# Side-chain requirements of a minibinder for a bacterial phosphoglycolate phosphatase

The site on this bacterial phosphoglycolate phosphatase posed a problem of mixed chemistry. Its nonpolar surface, largely alanine, leucine, proline and phenylalanine, was interspersed with charged and polar side chains across helices and loops. A binder had to cover the former without stranding the latter away from water.

Target sequence: MVYRTAVFDLDGTLVDSLQDLADTANEMLAACGYPQHPVAAYRYFVGDGMATLIRRIVPPSLPETESARCLADFTQTYAARWQRNSCPYPGIHAMLSGLQNAGLKLAVLSNKPHEFTREFIRFFFPAQQFDAVFGQRPGIEKKPSPAGALEIAALLNVEPAECLYVGDTAVDMETGRSAGMFTIGVLWGFRDRRELQEHHADLIVSDPMEIVEHALACR

Starting minibinder, 87 residues: LSKEERKKRWELNMKRFDEAVEKVEALKAELAALEAAGGDDDDIDDVEAEIEDEIDELYDIVMVSVFFPDATEEELDEKLEEQRAAR

A model of the two together, with the target as the first chain:
């Protein structure tokens, strides 16, 4: 199998964004008088889009009108805050360079809103060229639907079987599998080996350079 | 956009949000009155559907601001209409 493209999740895969997401959410919750959550708990709240994140962290009996207001408050605060602690994981820059040097196209697919996703890539990876960068957009089903992944494959003129799909959660493994891509679960992100195995990761890695090694070994 | 321009656009969009909240509350009051009066099941279902549509509108108002942070008021109206049509 010769791979021509690598598609990456953003939060928990390329960028360690957990602290800023948790801090923003907890500040909103505190301002509303709602229970806050430990930072580590946000590993399980993030990944299914912002509206879902908010529904998971607010009191379960909260009216939808108030949940939507919490979403509005969160997004406004996060727009000003996401740079505070967020940074690429160790080894990510070298991995991206290695894959590009091996001739792979690079893409991002995230359930993070599209403009935030673009801002993240522009800010953290200003020297890296990505061939496609997509966040959550109107009219496209979010992950675990394969729609965004298949759109990337079509845009880059590659077959899904020629793509690596790299992520840190069950949502990513399901997305890549449903798209017919080779799935790589990473252990440095939000979730653990058991989850990645239960959702049928084709390969599980603990170091970003293992992804480059896999791509080169298959040439 | 300048910081002041972004703040004004956000405040304008939050007025749309607040108006949609008022609609939801008015519909909830209508539903309660229908239920108390032993209203027709079809009328109750219609008001419940309107409540669901207005809740979707609330989330769309927030998300179009997030998707299109530099959009003008007219552009936001267009984007909201597109979201309604897609529902």
């Amino acid at each position: 199998m010769v791979y021509r493209t690598a598609v990456f999740d953003l939060d928990g895969t390329l960028v360690d964004s957990l602290q800023d997401l948790a801090d923003t959410a907890n500040e909103m919750l505190a301002a509303c008088g709602y229970p806050q959550h430990p930072v580590a708990a946000y590993r399980y709240f993030v990944g299914d889009g912002m509206a879902t994140l908010i529904r998971r962290i607010v009191p379960p009996s909260l009216p939808e009108t108030e949940s939507a207001r919490c979403l509005a408050d969160f997004t406004q605060t996060y727009a000003a805050r996401w740079q505070r602690n967020s940074c690429p994981y160790p080894g990510i820059h070298a991995m991206l360079s290695g894959l590009q040097n091996a001739g792979l196209k690079l893409a991002v697919l995230s359930n993070k809103p599209h403009e935030f996703t673009r801002e993240f890539i522009r800010f953290f990876f200003p020297a890296q060229q990505f061939d496609a960068v997509f966040g959550q957009r109107p009219g496209i089903e979010k992950k675990p639907s394969p729609a965004g992944a298949l759109e990337i494959a079509a845009l880059l003129n590659v077959e899904p079987a020629e793509c690596l799909y790299v992520g840190d959660t069950a949502v990513d493994m399901e997305t890549g599998r449903s798209a017919g891509m080779f799935t790589i679960g990473v252990l440095w992100g939000f979730r653990d080996r058991r989850e990645l195995q239960e959702h049928h990761a084709d390969l599980i890695v603990s170091d970003p350079m293992e992804i480059v090694e896999h791509a080169l070994a298959c040439r | 956009l300048s910081k002041e321009e972004r703040k004004k656009r956000w405040e304008l969009n939050m007025k749309r949000f607040d108006e949609a909240v008022e609609k939801v509350e008015a519909l909830k009051a209508e539903l309660a009155a229908l239920e108390a009066a032993g209203g027709d099941d079809d009328d109750i279902d219609d008001v419940e559907a309107e409540i669901e549509d207005e809740i979707d509108e609330l989330y769309d108002i927030v998300m179009v601001s997030v998707f299109f942070p530099d959009a003008t008021e007219e552009e936001l109206d267009e984007k909201l209409e597109e979201q309604r049509a897609a529902r």

All structures and outcomes here came from computational prediction, not from an assay. Each mutant was made from and compared with the parent, meaning the best design at that point.

## Binder helix 1 against the target helix

Binder Phe17, which lay against target Ala68 and Arg69, was swapped to Asp. With this swap, the binder was predicted to hold the target far less tightly. No reliable pose emerged. A short carboxylate was probably a poor substitute for a ring covering nonpolar atoms, even beside an arginine.

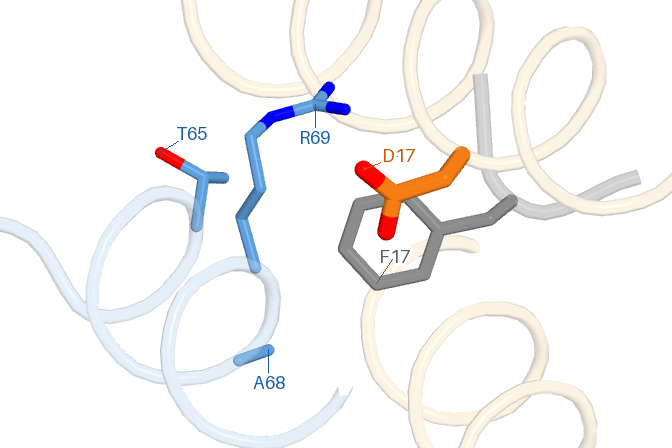
Phe17 to Asp, overlaid on the parent's pose, with the old side chain gray, the new one orange, and target Thr65, Ala68 and Arg69 blue. Only one of the repeated predictions is pictured each time, with dashes for its possible hydrogen bonds; the discussion ignores those that don't recur across predictions.

## The end of binder helix 2 and its loop

Binder Pro69, a loop residue touching target Glu115, was swapped to Val. The mutant was predicted to be on par with the parent, which was retained. The pose shifted, placing Val69 against target Gln76 and Ala79, while binder Phe67 traded target Pro113 and Gln136 for Glu115. Gains and losses may have cancelled.

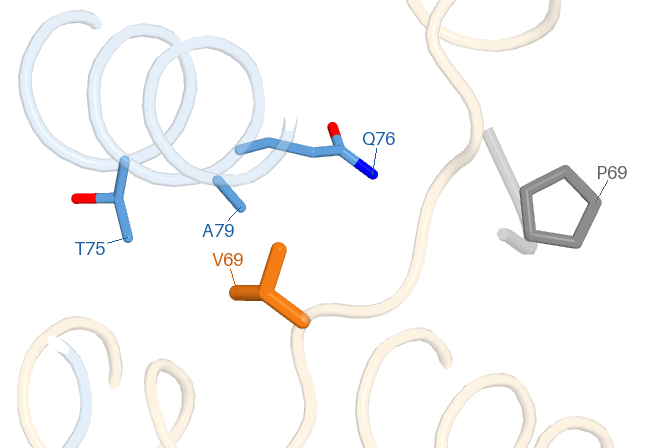
Pro69 to Val, with the parent overlaid on the new pose, near target Thr75, Gln76 and Ala79.

Binder Phe67, which contacted target Pro113, Gln136, Arg137 and Pro138, was swapped to Trp. Computed binding was up, and this mutant became the parent. Trp67 gave up Pro113, kept the other partners and hydrogen-bonded to the backbone of target Gln136, while binder Leu58 gained target Ala68. The indole NH, a donor that Phe lacks, plausibly contributed to the gain.

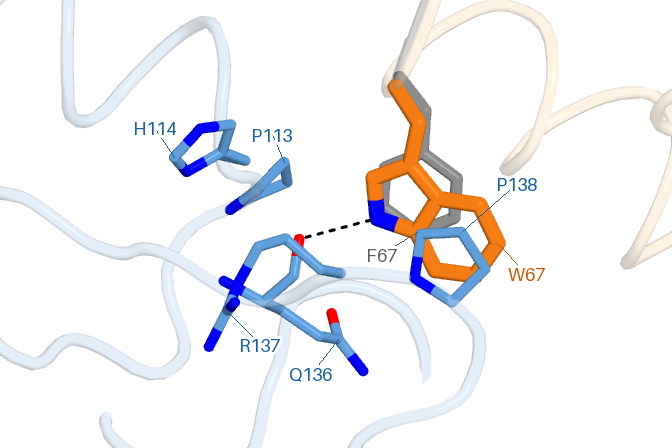
Phe67 to Trp beside target Pro113, His114, Gln136, Arg137 and Pro138.

## The face formed by binder helices 1 and 2

Binder Val62, seated on target Leu71 and Ala72, was swapped to Leu. Predicted affinity fell sharply. Leu62 kept both partners, but binder Leu58 lost target Thr65 and Ala68, and binder Tyr59 lost target Arg55. The longer side chain may have wedged the helices apart.

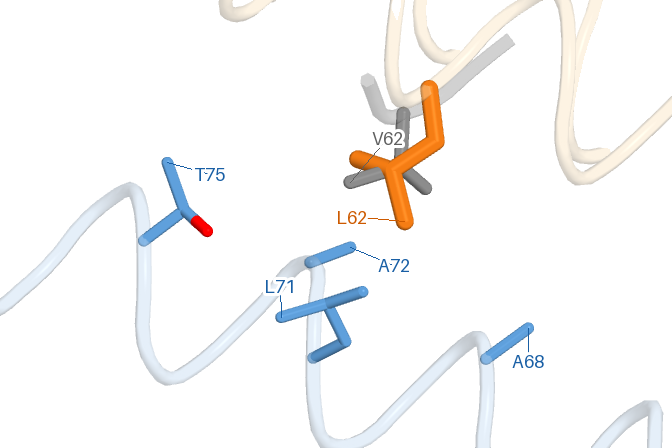
Val62 to Leu beside target Ala68, Leu71, Ala72 and Thr75.

The next mutant combined Arg6 to Lys, Val21 to Leu and Val66 to Asp. Binder Arg6 had formed salt bridges with target Glu115 and Glu119, binder Val21 had grazed target Arg69, and binder Val66 had rested on target Thr75, Pro113 and Phe116. The modelled effect on binding was strongly unfavorable, and no dependable pose was found. Burying a charge in the largely nonpolar niche of Val66 was a plausible cause, although no swap was tested alone.

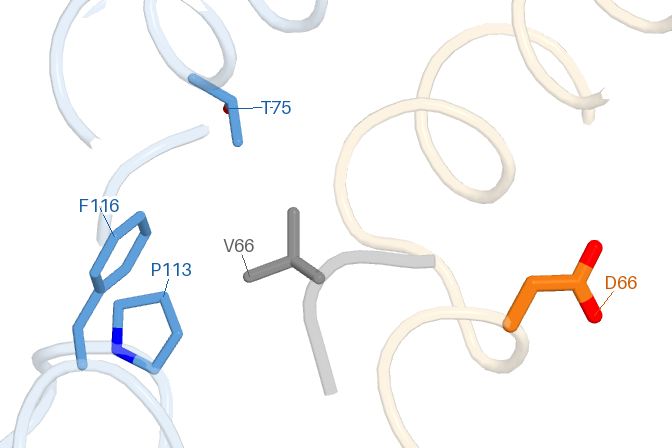
Val66 to Asp, overlaid on the parent's pose, near target Thr75, Pro113 and Phe116.

Trp10 to Val, Phe17 to Leu and Val62 to Ile were made together. Binder Trp10 had covered target Ala72, Thr75 and Gln76, while binder Phe17 and Val62 between them had covered target Ala68, Arg69, Leu71 and Ala72. With these swaps, the binder was expected to bind far less tightly. It could not be placed with confidence. Removing two aromatic rings may have left the target helix poorly covered, but the individual effects were unresolved.

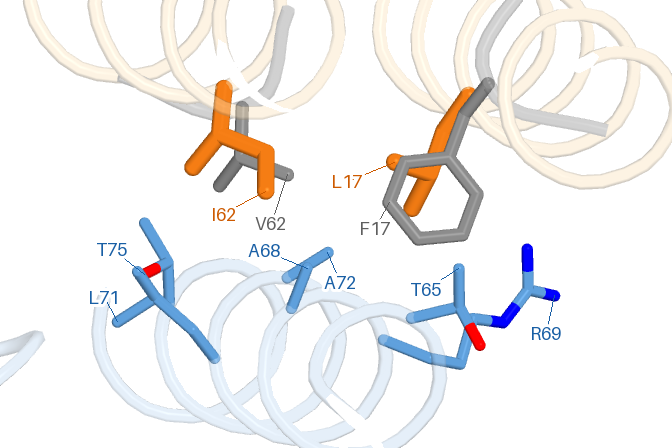
Val62 to Ile and Phe17 to Leu beside target Thr65, Ala68, Arg69, Leu71, Ala72 and Thr75.

Binder Asp18, on helix 1 and salt-bridged to target Arg69, was swapped to Glu. The prediction was a poorer binder than the parent. The salt bridge persisted, so the contacts did not explain the loss. Ordering a longer, more flexible side chain may have carried a cost.

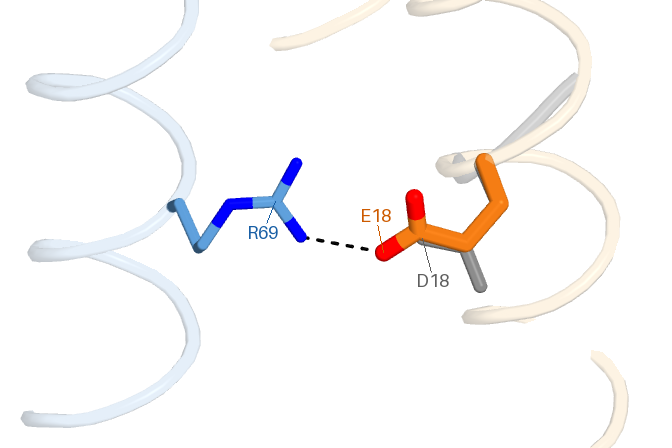
Asp18 to Glu beside target Arg69.

Binder Val24, which met target Thr65 from helix 1, was swapped to Leu. Computed binding was down by a wide margin. Leu24 still touched Thr65 and some contacts formed elsewhere, but binder Arg6 lost its salt bridge to target Glu119, and binder Trp10 and Leu58 lost target Thr75 and Ala68, respectively. Extra bulk here perhaps tilted helix 1.

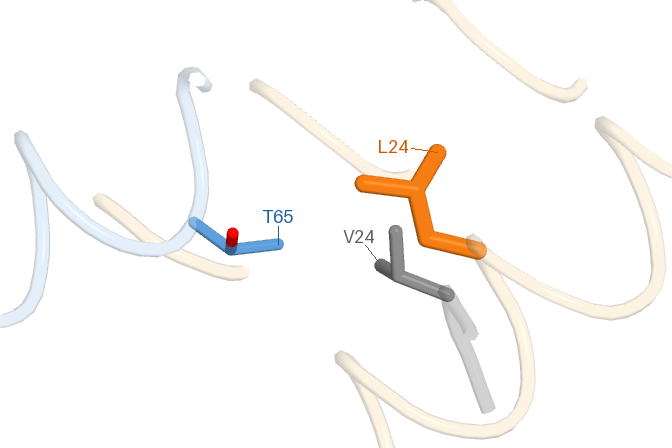
Val24 to Leu beside target Thr65.

## The middle of binder helix 2

Binder Tyr59 was swapped to Pro. The tyrosine had lain against target Ala51, Arg55, Ala68 and Leu71 and hydrogen-bonded to target Glu64 and Ser67. Predicted affinity dropped steeply. Pro59 only brushed Leu71, and although binder Met63 gained contacts, binder Trp67 lost its hydrogen bond to target Gln136. Besides removing the ring and hydroxyl, proline probably distorted the helix.

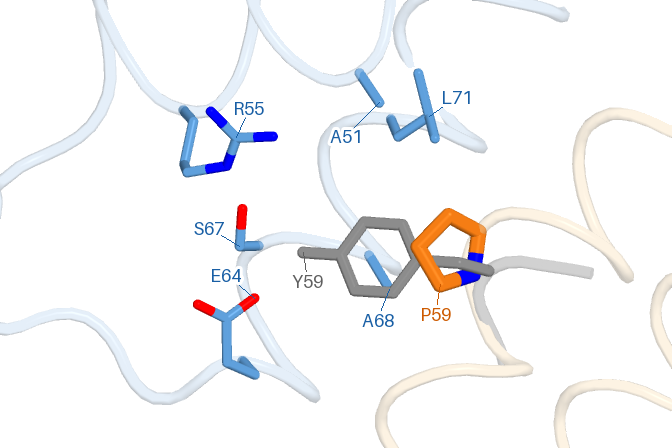
Tyr59 to Pro among target Ala51, Arg55, Glu64, Ser67, Ala68 and Leu71.

Binder Tyr59, with those same partners, was next swapped to Phe. The modelled effect on binding was unfavorable. The ring contacted target Arg55, Ser67, Ala68 and Leu71, but no longer reached Ala51 or made either hydrogen bond. Because Phe lacks only the hydroxyl, that group appeared to matter in its own right.

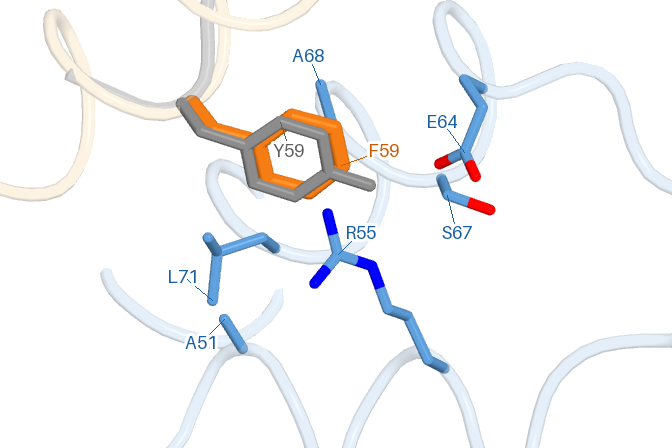
Tyr59 to Phe among target Ala51, Arg55, Glu64, Ser67, Ala68 and Leu71.

## Around target Ala68 and Arg69

Binder Phe17, the ring over target Ala68 and Arg69, was swapped to Pro. With proline there, the binder was predicted to bind much less tightly. No trustworthy pose resulted. As with Asp, lost aromatic packing was a likely cause, perhaps compounded by proline's inability to donate a helical hydrogen bond.

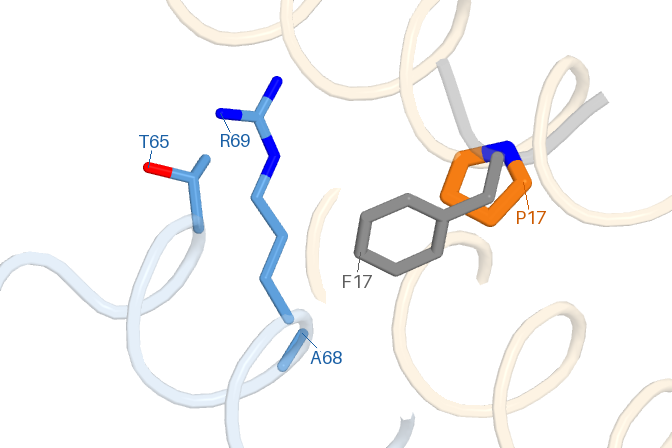
Phe17 to Pro beside target Thr65, Ala68 and Arg69.

Another mutant combined Asp18 to Leu, Tyr59 to Lys and Gln83 to Thr. Binder Asp18 had paired with target Arg69, binder Tyr59 had hydrogen-bonded to target Glu64 and Ser67, and binder Gln83, on helix 3, had skimmed target Pro138. The mutant was predicted to be a far poorer binder than the parent, and its placement was uncertain. Losing both the salt bridge and the tyrosine could account for this, though the swaps were not separated.

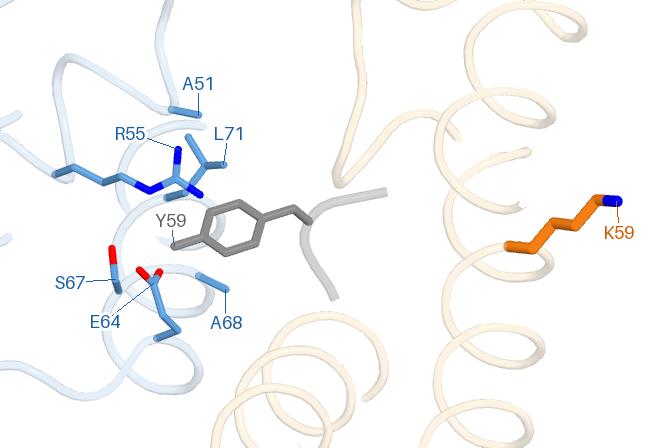
Tyr59 to Lys, overlaid on the parent's pose, among target Ala51, Arg55, Glu64, Ser67, Ala68 and Leu71.

Binder Val62, on target Leu71 and Ala72, was swapped to Ile alone. Computed binding was down. Ile62 kept both partners and added target Ala68, whose backbone also gained a hydrogen bond from binder Tyr59, so the contacts did not explain the decline. Taken with the larger loss for Leu, it suggested a valine-sized space in which a similarly branched residue did less harm.

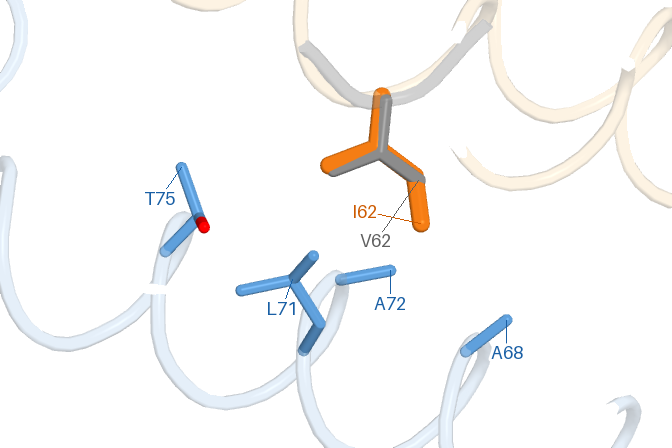
Val62 to Ile beside target Ala68, Leu71, Ala72 and Thr75.

## The patches around target Pro113 and Thr65

Lys28 to Arg, Val66 to Ile and Trp67 to Met were made together. Binder Lys28, on helix 1, had lightly touched target Pro63 and Thr65. Binder Val66 had sat on target Thr75, Pro113 and Phe116, and binder Trp67 along target Gln136, Arg137 and Pro138. Predicted affinity rose, and all three swaps passed into the new parent.

Arg28 and Ile66 kept their predecessors' partners. Met67 gave up target Pro138 and the Gln136 hydrogen bond, but touched target Pro113, Gln136 and Arg137, and its backbone hydrogen-bonded to that of target Glu115. A flexible methionine and a fuller isoleucine may have seated the helix end better, but no single swap could be credited.

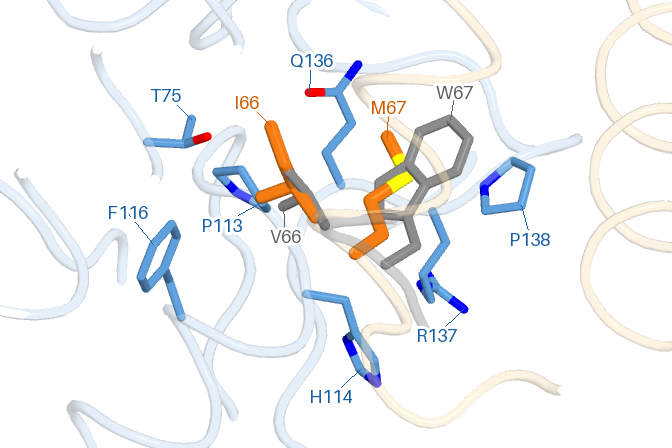
Trp67 to Met and Val66 to Ile among target Thr75, Pro113, His114, Phe116, Gln136, Arg137 and Pro138.

Binder Leu58, which leaned on target Thr65 from helix 2, was swapped to Asn. The modelled effect on binding was strongly unfavorable. The pose changed, and Asn58 made no consistent contact with the target. The leucine had probably supplied nonpolar packing that helped position the helix.

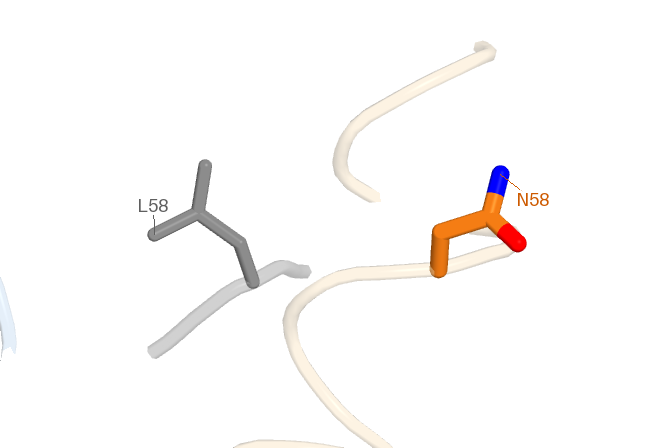
Leu58 to Asn, with the parent overlaid on the new pose.

## The interface as a whole

The best design carried Lys28 to Arg, Val66 to Ile and Phe67 to Met. It was predicted to bind far better than the starting design, with a confidently modelled interface.

Final sequence: LSKEERKKRWELNMKRFDEAVEKVEALRAELAALEAAGGDDDDIDDVEAEIEDEIDELYDIVMVSIMFPDATEEELDEKLEEQRAAR

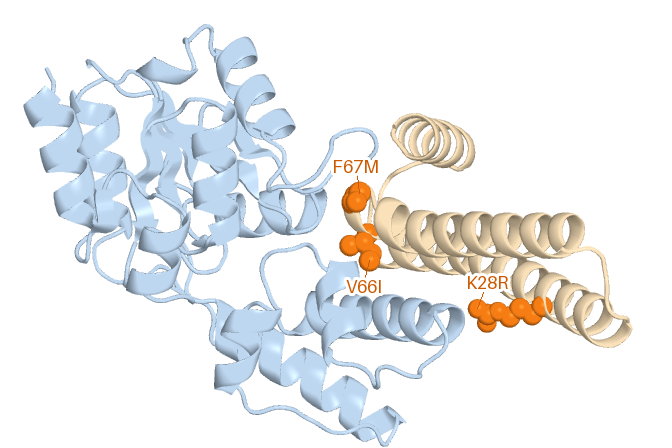
The final complex, with the target pale blue, the binder pale orange and side chains that differ from the start as orange spheres.

Along the target helix from Glu64 to Gln76, the predictions favored a closely sized binder surface: aromatic Phe17, nonpolar Leu58, compact valines at 24 and 62, and Tyr59 with its hydroxyl. Short, acidic Asp18 best suited target Arg69. Binder Trp10 and the Arg6 salt bridges also belonged to this interface, although neither position was tested alone.

Near target Pro113 and the Gln136 loop, the predictions favored hydrophobic residues at binder positions 66 and 67. Trp surpassed Phe at 67, and Ile66 with Met67 did better still in the company of Arg28. Binder position 69 tolerated Val. The predictions disfavored proline at helical positions 17 and 59, added bulk at 24 or 62, and short polar or charged residues at 17, 58 and probably 66.